Student: The target is a DUF7344 domain-containing protein from Natrialbaceae.

Target sequence: MDREETPREQFDEVFRALADRQRRIALACLLESERALTITELANEIIVREDETRETAPPAGELGRVRIELYHKQLPLLAESDLVRYSADRDRVEPTDRVDEIDSFLPVE

Starting minibinder: MSKKKKKKKKKRRKLIKKVVKELIKEEDDEDLPEQPTYFKEYLMSIAEDIIDKDVDPDKFEKKIKKTVKKVFKKFIKLFKKSK

Backbone model:
């Protein structure tokens, strides 16, 4: 693969990945952990972040639902954009170096 | 989810679309590269985060404008660097 993408094409995949709140939270969690996380660990961190302003505990089964979304949708999209590396046989999720270049586009406070 | 909550969310989304569209027009078009396909959707998503966290409706538009302008500046800087 020696063809360079145009600048617009390089950012298309990044902004597609970042156009979803859950994916932005996932990347922020990975950067803050500074270590690989399992899917379950990442799902728990996302749930905590998403519900910080709510008074109720997460619904029953929320962890399972988020893990399924991560495995089938979110991690594939993030990996396609070269923002995460995920090893299913080791159950480890890591941010790539590319995330450091775009960390200013993650959740705004 | 109640119909009142859905209607409120729909109104917020329309406001965000208007603000984002106006800010894109107000930025220096001569320095603005062709925008990535999902850039407007990304801006919409960021603006929604601001509204979800902030319960002060009088300041929503100002906070959205400030944040969107920051993101535009960061994108333009990063885009020029990657050229």
């Amino acid at each position: 693969m020696d063809r360079e993408e145009t600048p617009r094409e390089q950012f298309d995949e990044v902004f597609r990945a970042l156009a979803d709140r859950q994916r932005r939270i996932a990347l922020a969690c990975l950067l803050e952990s500074e270590r690989a996380l399992t899917i379950t660990e990442l799902a728990n961190e996302i749930i905590v972040r998403e519900d910080e302003t709510r008074e109720t505990a997460p619904p029953a089964g929320e962890l399972g639902r988020v893990r399924i979304e991560l495995y089938h949708k979110q991690l594939p999209l993030l990996a396609e954009s070269d923002l995460v590396r995920y090893s299913a046989d080791r159950d480890r999720v890591e941010p790539t170096d590319r995330v450091d270049e775009i960390d200013s586009f993650l959740p705004v406070e | 989810m109640s119909k009142k909550k859905k209607k409120k969310k729909k109104k917020r989304r329309k406001l965000i679309k208007k603000v984002v569209k106006e800010l894109i027009k107000e930025e220096d078009d001569e320095d603005l590269p062709e925008q990535p396909t999902y850039f407007k959707e990304y801006l919409m998503s960021i603006a929604e985060d601001i509204i979800d966290k902030d319960v002060d409706p009088d300041k929503f538009e100002k906070k959205i404008k400030k944040t969107v302008k920051k993101v535009f500046k960061k994108f333009i800087k990063l885009f020029k660097k990657s050229k």

All structures and binding outcomes here are computed, not measured.

The first step is Glu34Asp/Glu41Arg/Asp49Glu. The binder's loop residue Glu34 pairs with target Arg8; in helix 2, Glu41 grazes target Ala19 and Asp49 pairs with target Arg21 and Arg24. Would the grip loosen?

Tutor: No, the predicted grip stays about the same, so the start remains the parent, the design being mutated. Asp34 keeps its salt bridge, while Glu49 bridges only to Arg24. Keeping both negative charges probably suffices.

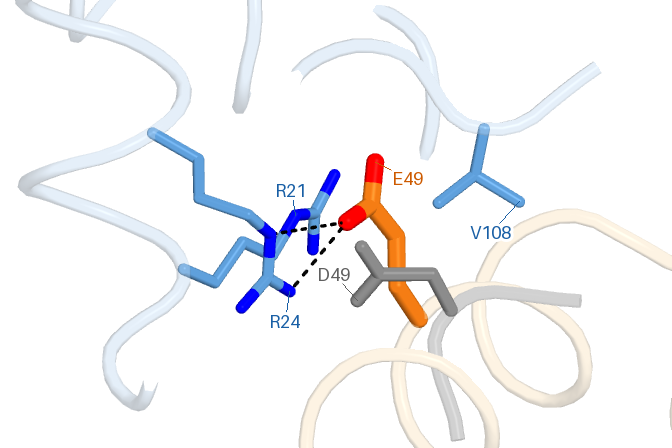
Asp49Glu beside target Arg21 and Arg24, with the old side chain gray, the new orange and target residues blue. The close-ups each come from a single predicted structure, whose polar contacts are dashed; a bond that most other predictions lack is treated as absent in the text.

Student: Tyr38 rests on target Phe15 and Arg16, Ile46 on Arg24 and Val108, and helix 3's Leu78 on Phe11 and Phe105. Does Tyr38Leu/Ile46Ala/Leu78Phe reduce affinity?

Tutor: Yes, predicted affinity falls. Phe78 adds target Ile102, but Leu38 leaves Phe15 and Ala46 hardly reaches Arg24. Lost packing may outweigh the gain.

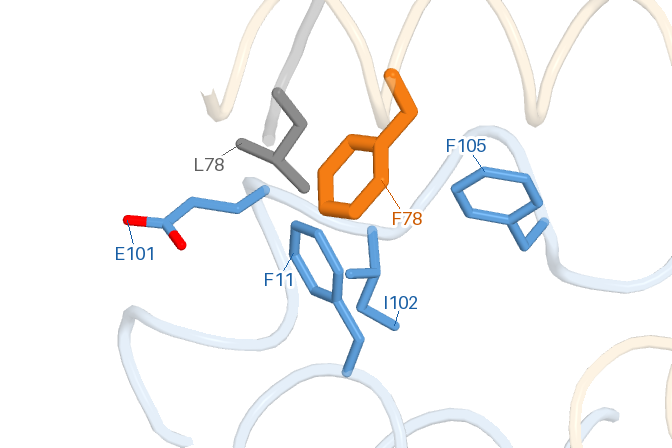
Leu78Phe with target Phe11, Ile102 and Phe105.

Student: In helix 3, Val71, Lys74 and Phe75 all touch target Phe105; Lys74 also meets Ser104, and Phe75 meets Phe11 and Phe15. With Val71Ile/Lys74Ser/Phe75Ile, does binding go down?

Tutor: No, modelled binding holds steady. Ser74 hydrogen-bonds to Ser104, and Ile75 loses Phe11. All three still touch Phe105, so aliphatic packing apparently serves here.

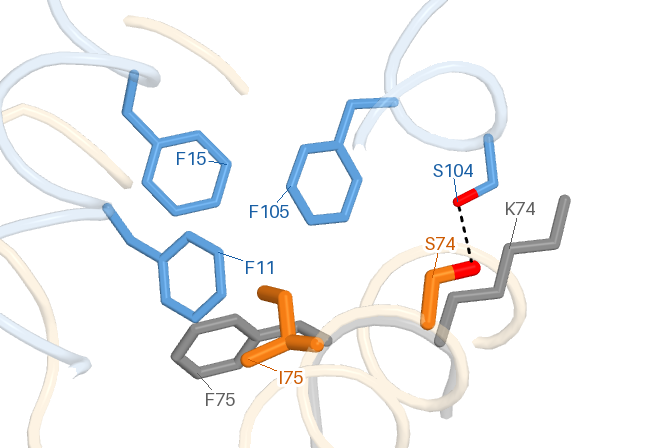
Phe75Ile and Lys74Ser with target Phe15, Ser104 and Phe105.

Student: Met1 has no lasting contact, Tyr38 lies against target Phe15 and Arg16, and Val71 against Phe105. How does Met1Leu/Tyr38Gly/Val71Leu stack up against the parent?

Tutor: Ahead in predicted binding, so it becomes the parent. Gly38's backbone hydrogen-bonds to target Asp12, Leu71 keeps Phe105, and the binder's Thr37 and Glu41 now engage target Arg16. Removing the ring may let helix 2 settle closer, though no mutation is isolated.

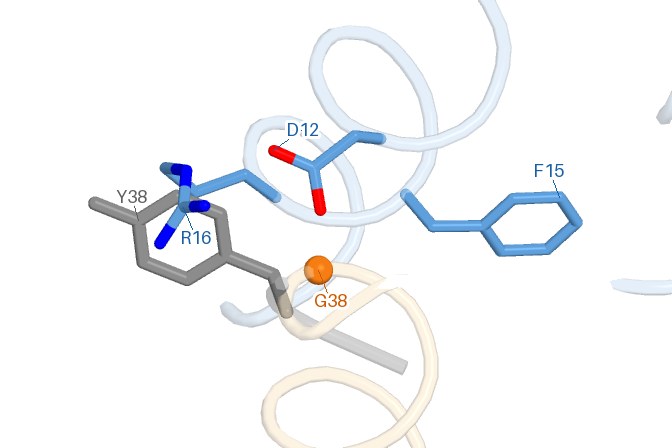
Tyr38Gly with target Asp12, Phe15 and Arg16.

Student: Helix 2's Lys53 brushes target Val108 and Glu109; Phe75 and Leu78 cover Phe15 and Phe105, with Leu78 also on Phe11. Does Lys53Met/Phe75Pro/Leu78Met sacrifice strength?

Tutor: Yes, predicted strength drops. Pro75 and Met78 both lose Phe105, although Met78 gains target Val14 and Ile102. Proline lacks a backbone hydrogen-bond donor and may distort helix 3.

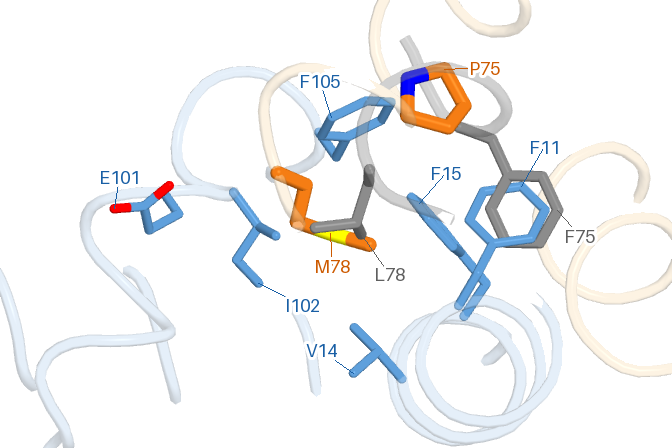
Leu78Met and Phe75Pro near target Phe11, Phe15 and Phe105, with the old binder overlaid on the new pose.

Student: Helix 2's Phe39 shares target Phe15 and Phe105 with Leu78, and Glu41 pairs with Arg16. Is binding preserved in Phe39Trp/Glu41Gln/Leu78Ile?

Tutor: Yes, essentially preserved in the prediction. Trp39 and Ile78 keep the same hydrophobic partners. Gln41 gives up the salt bridge, which seems dispensable.

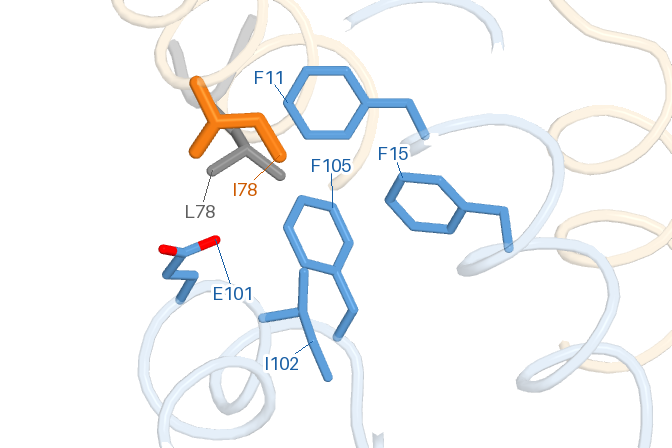
Leu78Ile with target Phe11, Phe15 and Phe105.

Student: Glu34 now skims target Arg8, helix 2's Thr37 hydrogen-bonds to Asp12 and Arg16, and Ser82, in the tail, touches Phe11. Would Glu34Asp/Thr37Tyr/Ser82Tyr lose grip?

Tutor: No, the computed grip is similar. Tyr37 keeps only the backbone bond to Asp12, while Tyr82 adds target Pro7 and a hydrogen bond to Glu101. The changes may offset each other, or matter little.

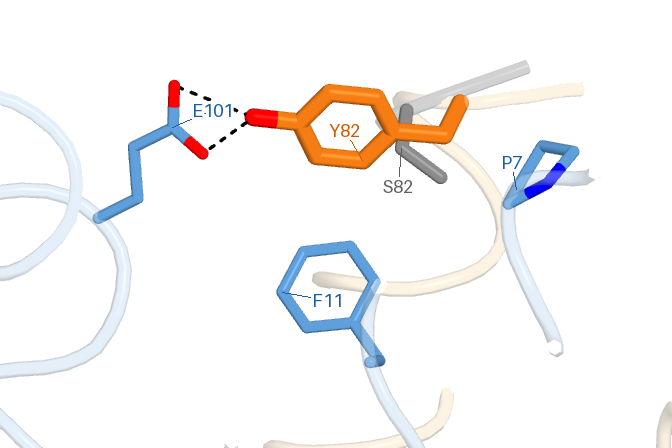
Ser82Tyr with target Pro7, Phe11 and Glu101.

Student: In helix 2, Tyr42 contacts target Phe15, Leu18, Arg24 and Phe105, hydrogen-bonding to Phe105's backbone. Ser45 touches Ala19 and bonds to Arg24, and Leu78 covers the target's phenylalanines. Does Tyr42Phe/Ser45Val/Leu78Val reduce affinity?

Tutor: Yes, predicted affinity falls sharply, and no reliable binding arrangement emerges. Removing two hydrogen-bonding hydroxyls and shortening Leu78 could each contribute.

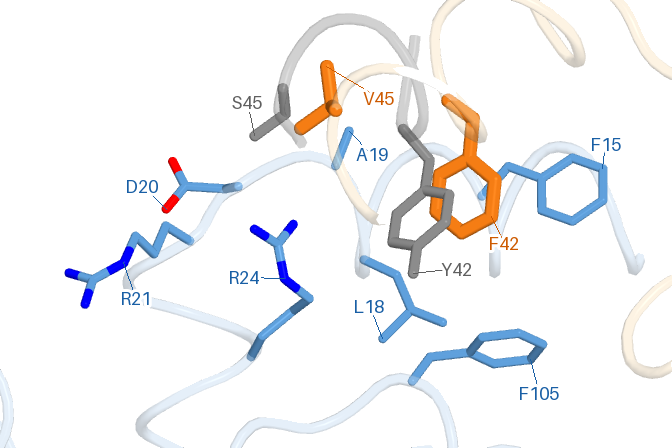
Tyr42Phe and Ser45Val with target Ala19, Arg24 and Phe105.

Student: Glu34 skims target Arg8, Tyr42 bonds to Phe105, and Ser82 touches Phe11. If I introduce Glu34Asp/Tyr42Asp/Ser82Val, does binding go down?

Tutor: Yes, modelled binding drops, and the binder shifts. Asp42 touches only target Phe15 and Ala19, and the bonds to Arg16 disappear. A small carboxylate probably suits this hydrophobic site poorly.

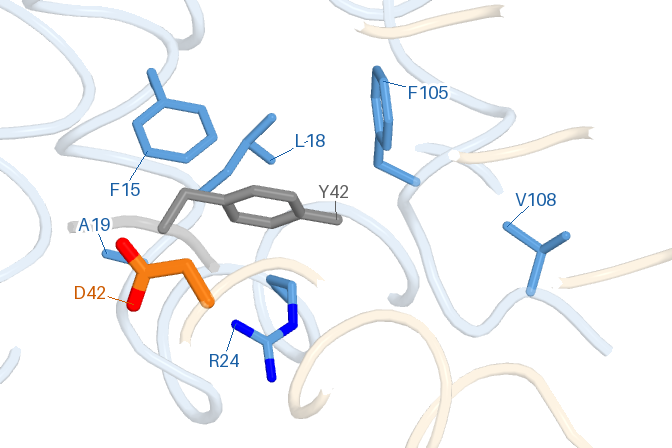
Tyr42Asp with target Phe15, Ala19 and Phe105.

Student: Glu41 pairs with target Arg16, Lys74 lies on Ser104 and Phe105, and Ser82 on Phe11. How does Glu41Asp/Lys74Asp/Ser82Ala compare with the parent?

Tutor: Roughly level in predicted binding. Asp41 loses the salt bridge, Asp74 keeps only Phe105, and Ala82 keeps Phe11. Position 74's charge apparently matters little.

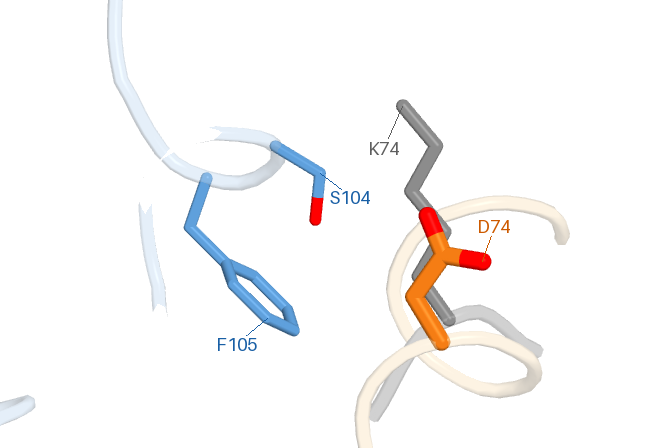
Lys74Asp with target Ser104 and Phe105.

Student: Glu34 grazes target Arg8, Thr37 bonds to Asp12 and Arg16, and helix 3's Thr67 brushes Val108. Does Glu34Asp/Thr37Arg/Thr67Val sacrifice strength?

Tutor: No, predicted strength is preserved. Asp34 pairs with Arg8, and Val67 makes no lasting contact. Arg37 retains the backbone bond to Asp12, which may explain this position's tolerance.

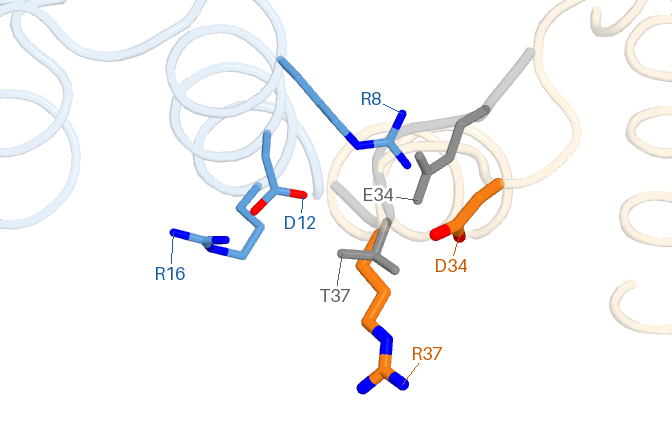
Thr37Arg and Glu34Asp with target Arg8, Asp12 and Arg16.

Student: Glu41 pairs with target Arg16, Asp49 with Arg21 and Arg24, and Leu71 touches Phe105. Is binding preserved in Glu41Arg/Asp49Glu/Leu71Tyr?

Tutor: Yes, modelled binding barely changes. Glu49 keeps both bridges, and Tyr71 adds a hydrogen bond to target Pro107's backbone. That may offset placing Arg41 beside the like-charged Arg16.

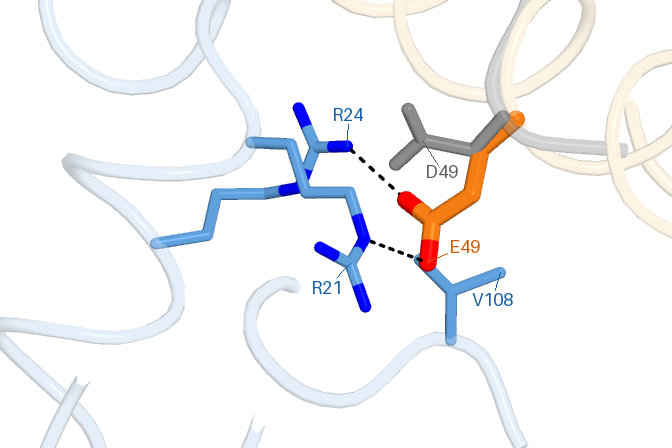
Asp49Glu with target Arg21, Arg24 and Val108.

Student: Glu34 skims target Arg8, Ser45 meets Ala19 and Arg24, and Ser82 touches Phe11. Would Glu34Asn/Ser45Gln/Ser82Tyr loosen the grip?

Tutor: No, the predicted grip stays about the same. Asn34's backbone bonds to Arg8, and Tyr82 bonds to target Glu101. Gln45 keeps Ala19 but loses the Arg24 bond, which therefore seems optional.

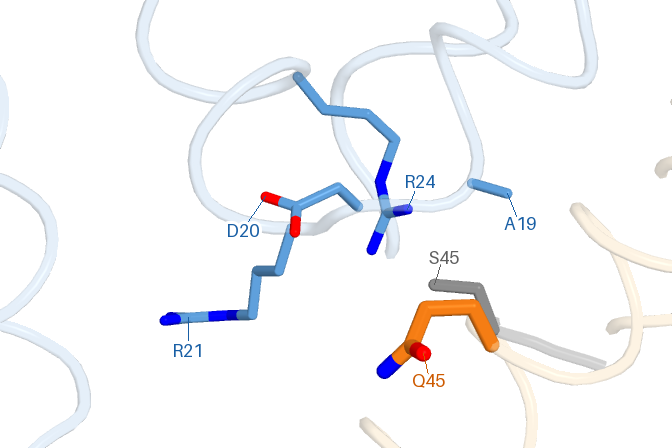
Ser45Gln with target Ala19 and Arg24.

Student: Tyr42 bonds to target Phe105 and packs against Arg24, Asp49 pairs with Arg21 and Arg24, and Ser82 touches Phe11. Does Tyr42Trp/Asp49Ser/Ser82Ile reduce affinity?

Tutor: Yes, computed affinity falls. Trp42 keeps the hydrogen bond but loses Arg24, Ser49 forms neither salt bridge, and the binder's Phe75 leaves Phe105. Lost charge and a bulkier ring are both plausible causes.

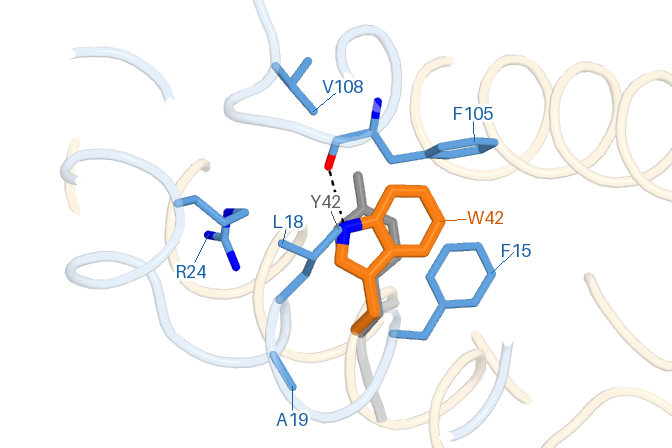
Tyr42Trp with target Phe15, Arg24 and Phe105.

Student: Gly38 bonds to target Asp12, Tyr42 to Phe105, and Ile46 rests on Arg24 and Val108. With Gly38Asp/Tyr42Trp/Ile46Gln, does binding go down?

Tutor: Yes, predicted binding drops steeply, leaving no trustworthy placement. Asp38 might repel Asp12, Trp42 might crowd its site, and Gln46 replaces a hydrophobic side chain with a polar one.

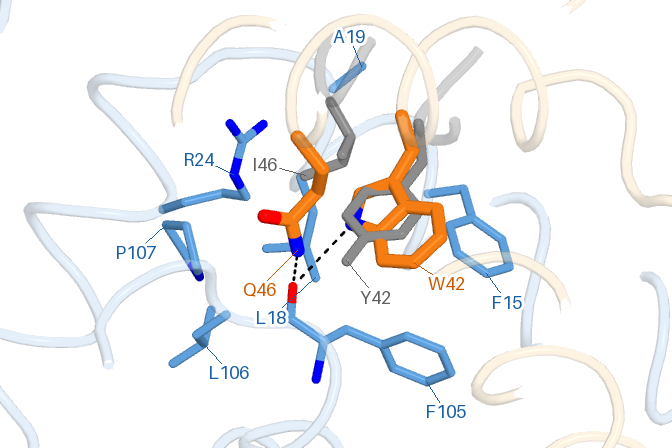
Tyr42Trp and Ile46Gln with target Phe15, Arg24 and Phe105.

Student: Loop residue Glu27 and helix 2's Ala47 have no lasting target contacts, while Pro36, just before that helix, touches target Asp12. How does Glu27Met/Pro36Ile/Ala47Gly stack up?

Tutor: Far ahead in predicted binding, so it becomes the parent. Met27 and Gly47 stay off the interface, and Ile36 only grazes Asp12. Elsewhere, the binder's Ser45 gains a hydrogen bond to target Asp20's backbone, and the backbones of Phe79 and Ser82 bond to target Arg8. The binder may sit differently, but the mutated residues' own contacts don't explain the gain.

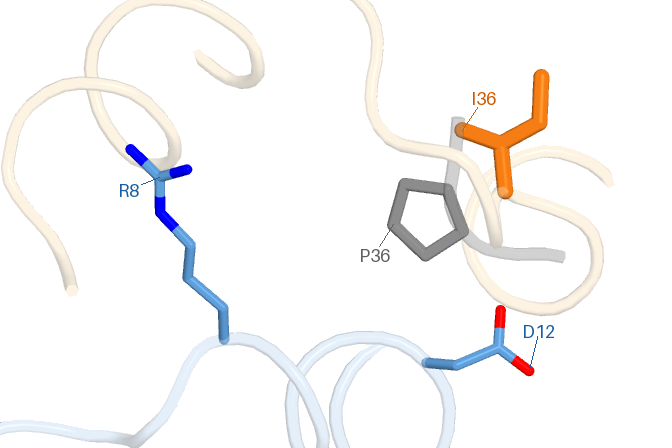
Pro36Ile with target Arg8 and Asp12.

Student: Which design is best overall?

Tutor: That one, predicted to bind far better than the start. It carries Met1Leu/Tyr38Gly/Val71Leu and Glu27Met/Pro36Ile/Ala47Gly.

Final sequence: LSKKKKKKKKKRRKLIKKVVKELIKEMDDEDLPEQITGFKEYLMSIGEDIIDKDVDPDKFEKKIKKTVKKLFKKFIKLFKKSK

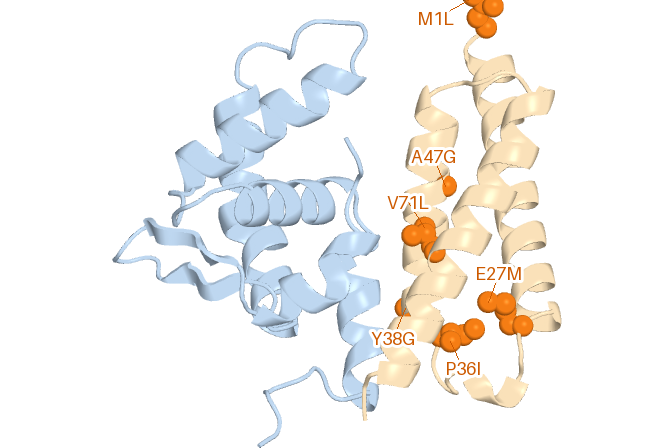
The final complex, with the target pale blue, the binder pale orange and side chains that differ from the start as orange spheres.

Student: What does this target want from a binder?

Tutor: The predictions favor hydrophobic side chains at binder positions 39, 71, 75 and 78, covering target Phe11, Phe15 and Phe105. They favor Tyr42, with its ring and hydrogen bond; every variant replacing it falls behind, though always with other mutations present.

Nearby, they favor Gly38 against target Asp12, hydrophobic Ile46 on target Arg24, and an acid at 49 facing target Arg21 and Arg24. Binder positions 34, 37, 41, 74 and 82 look tolerant. They suggest avoiding proline within helix 3, aspartate at 38 or 42, and small or polar residues at 46.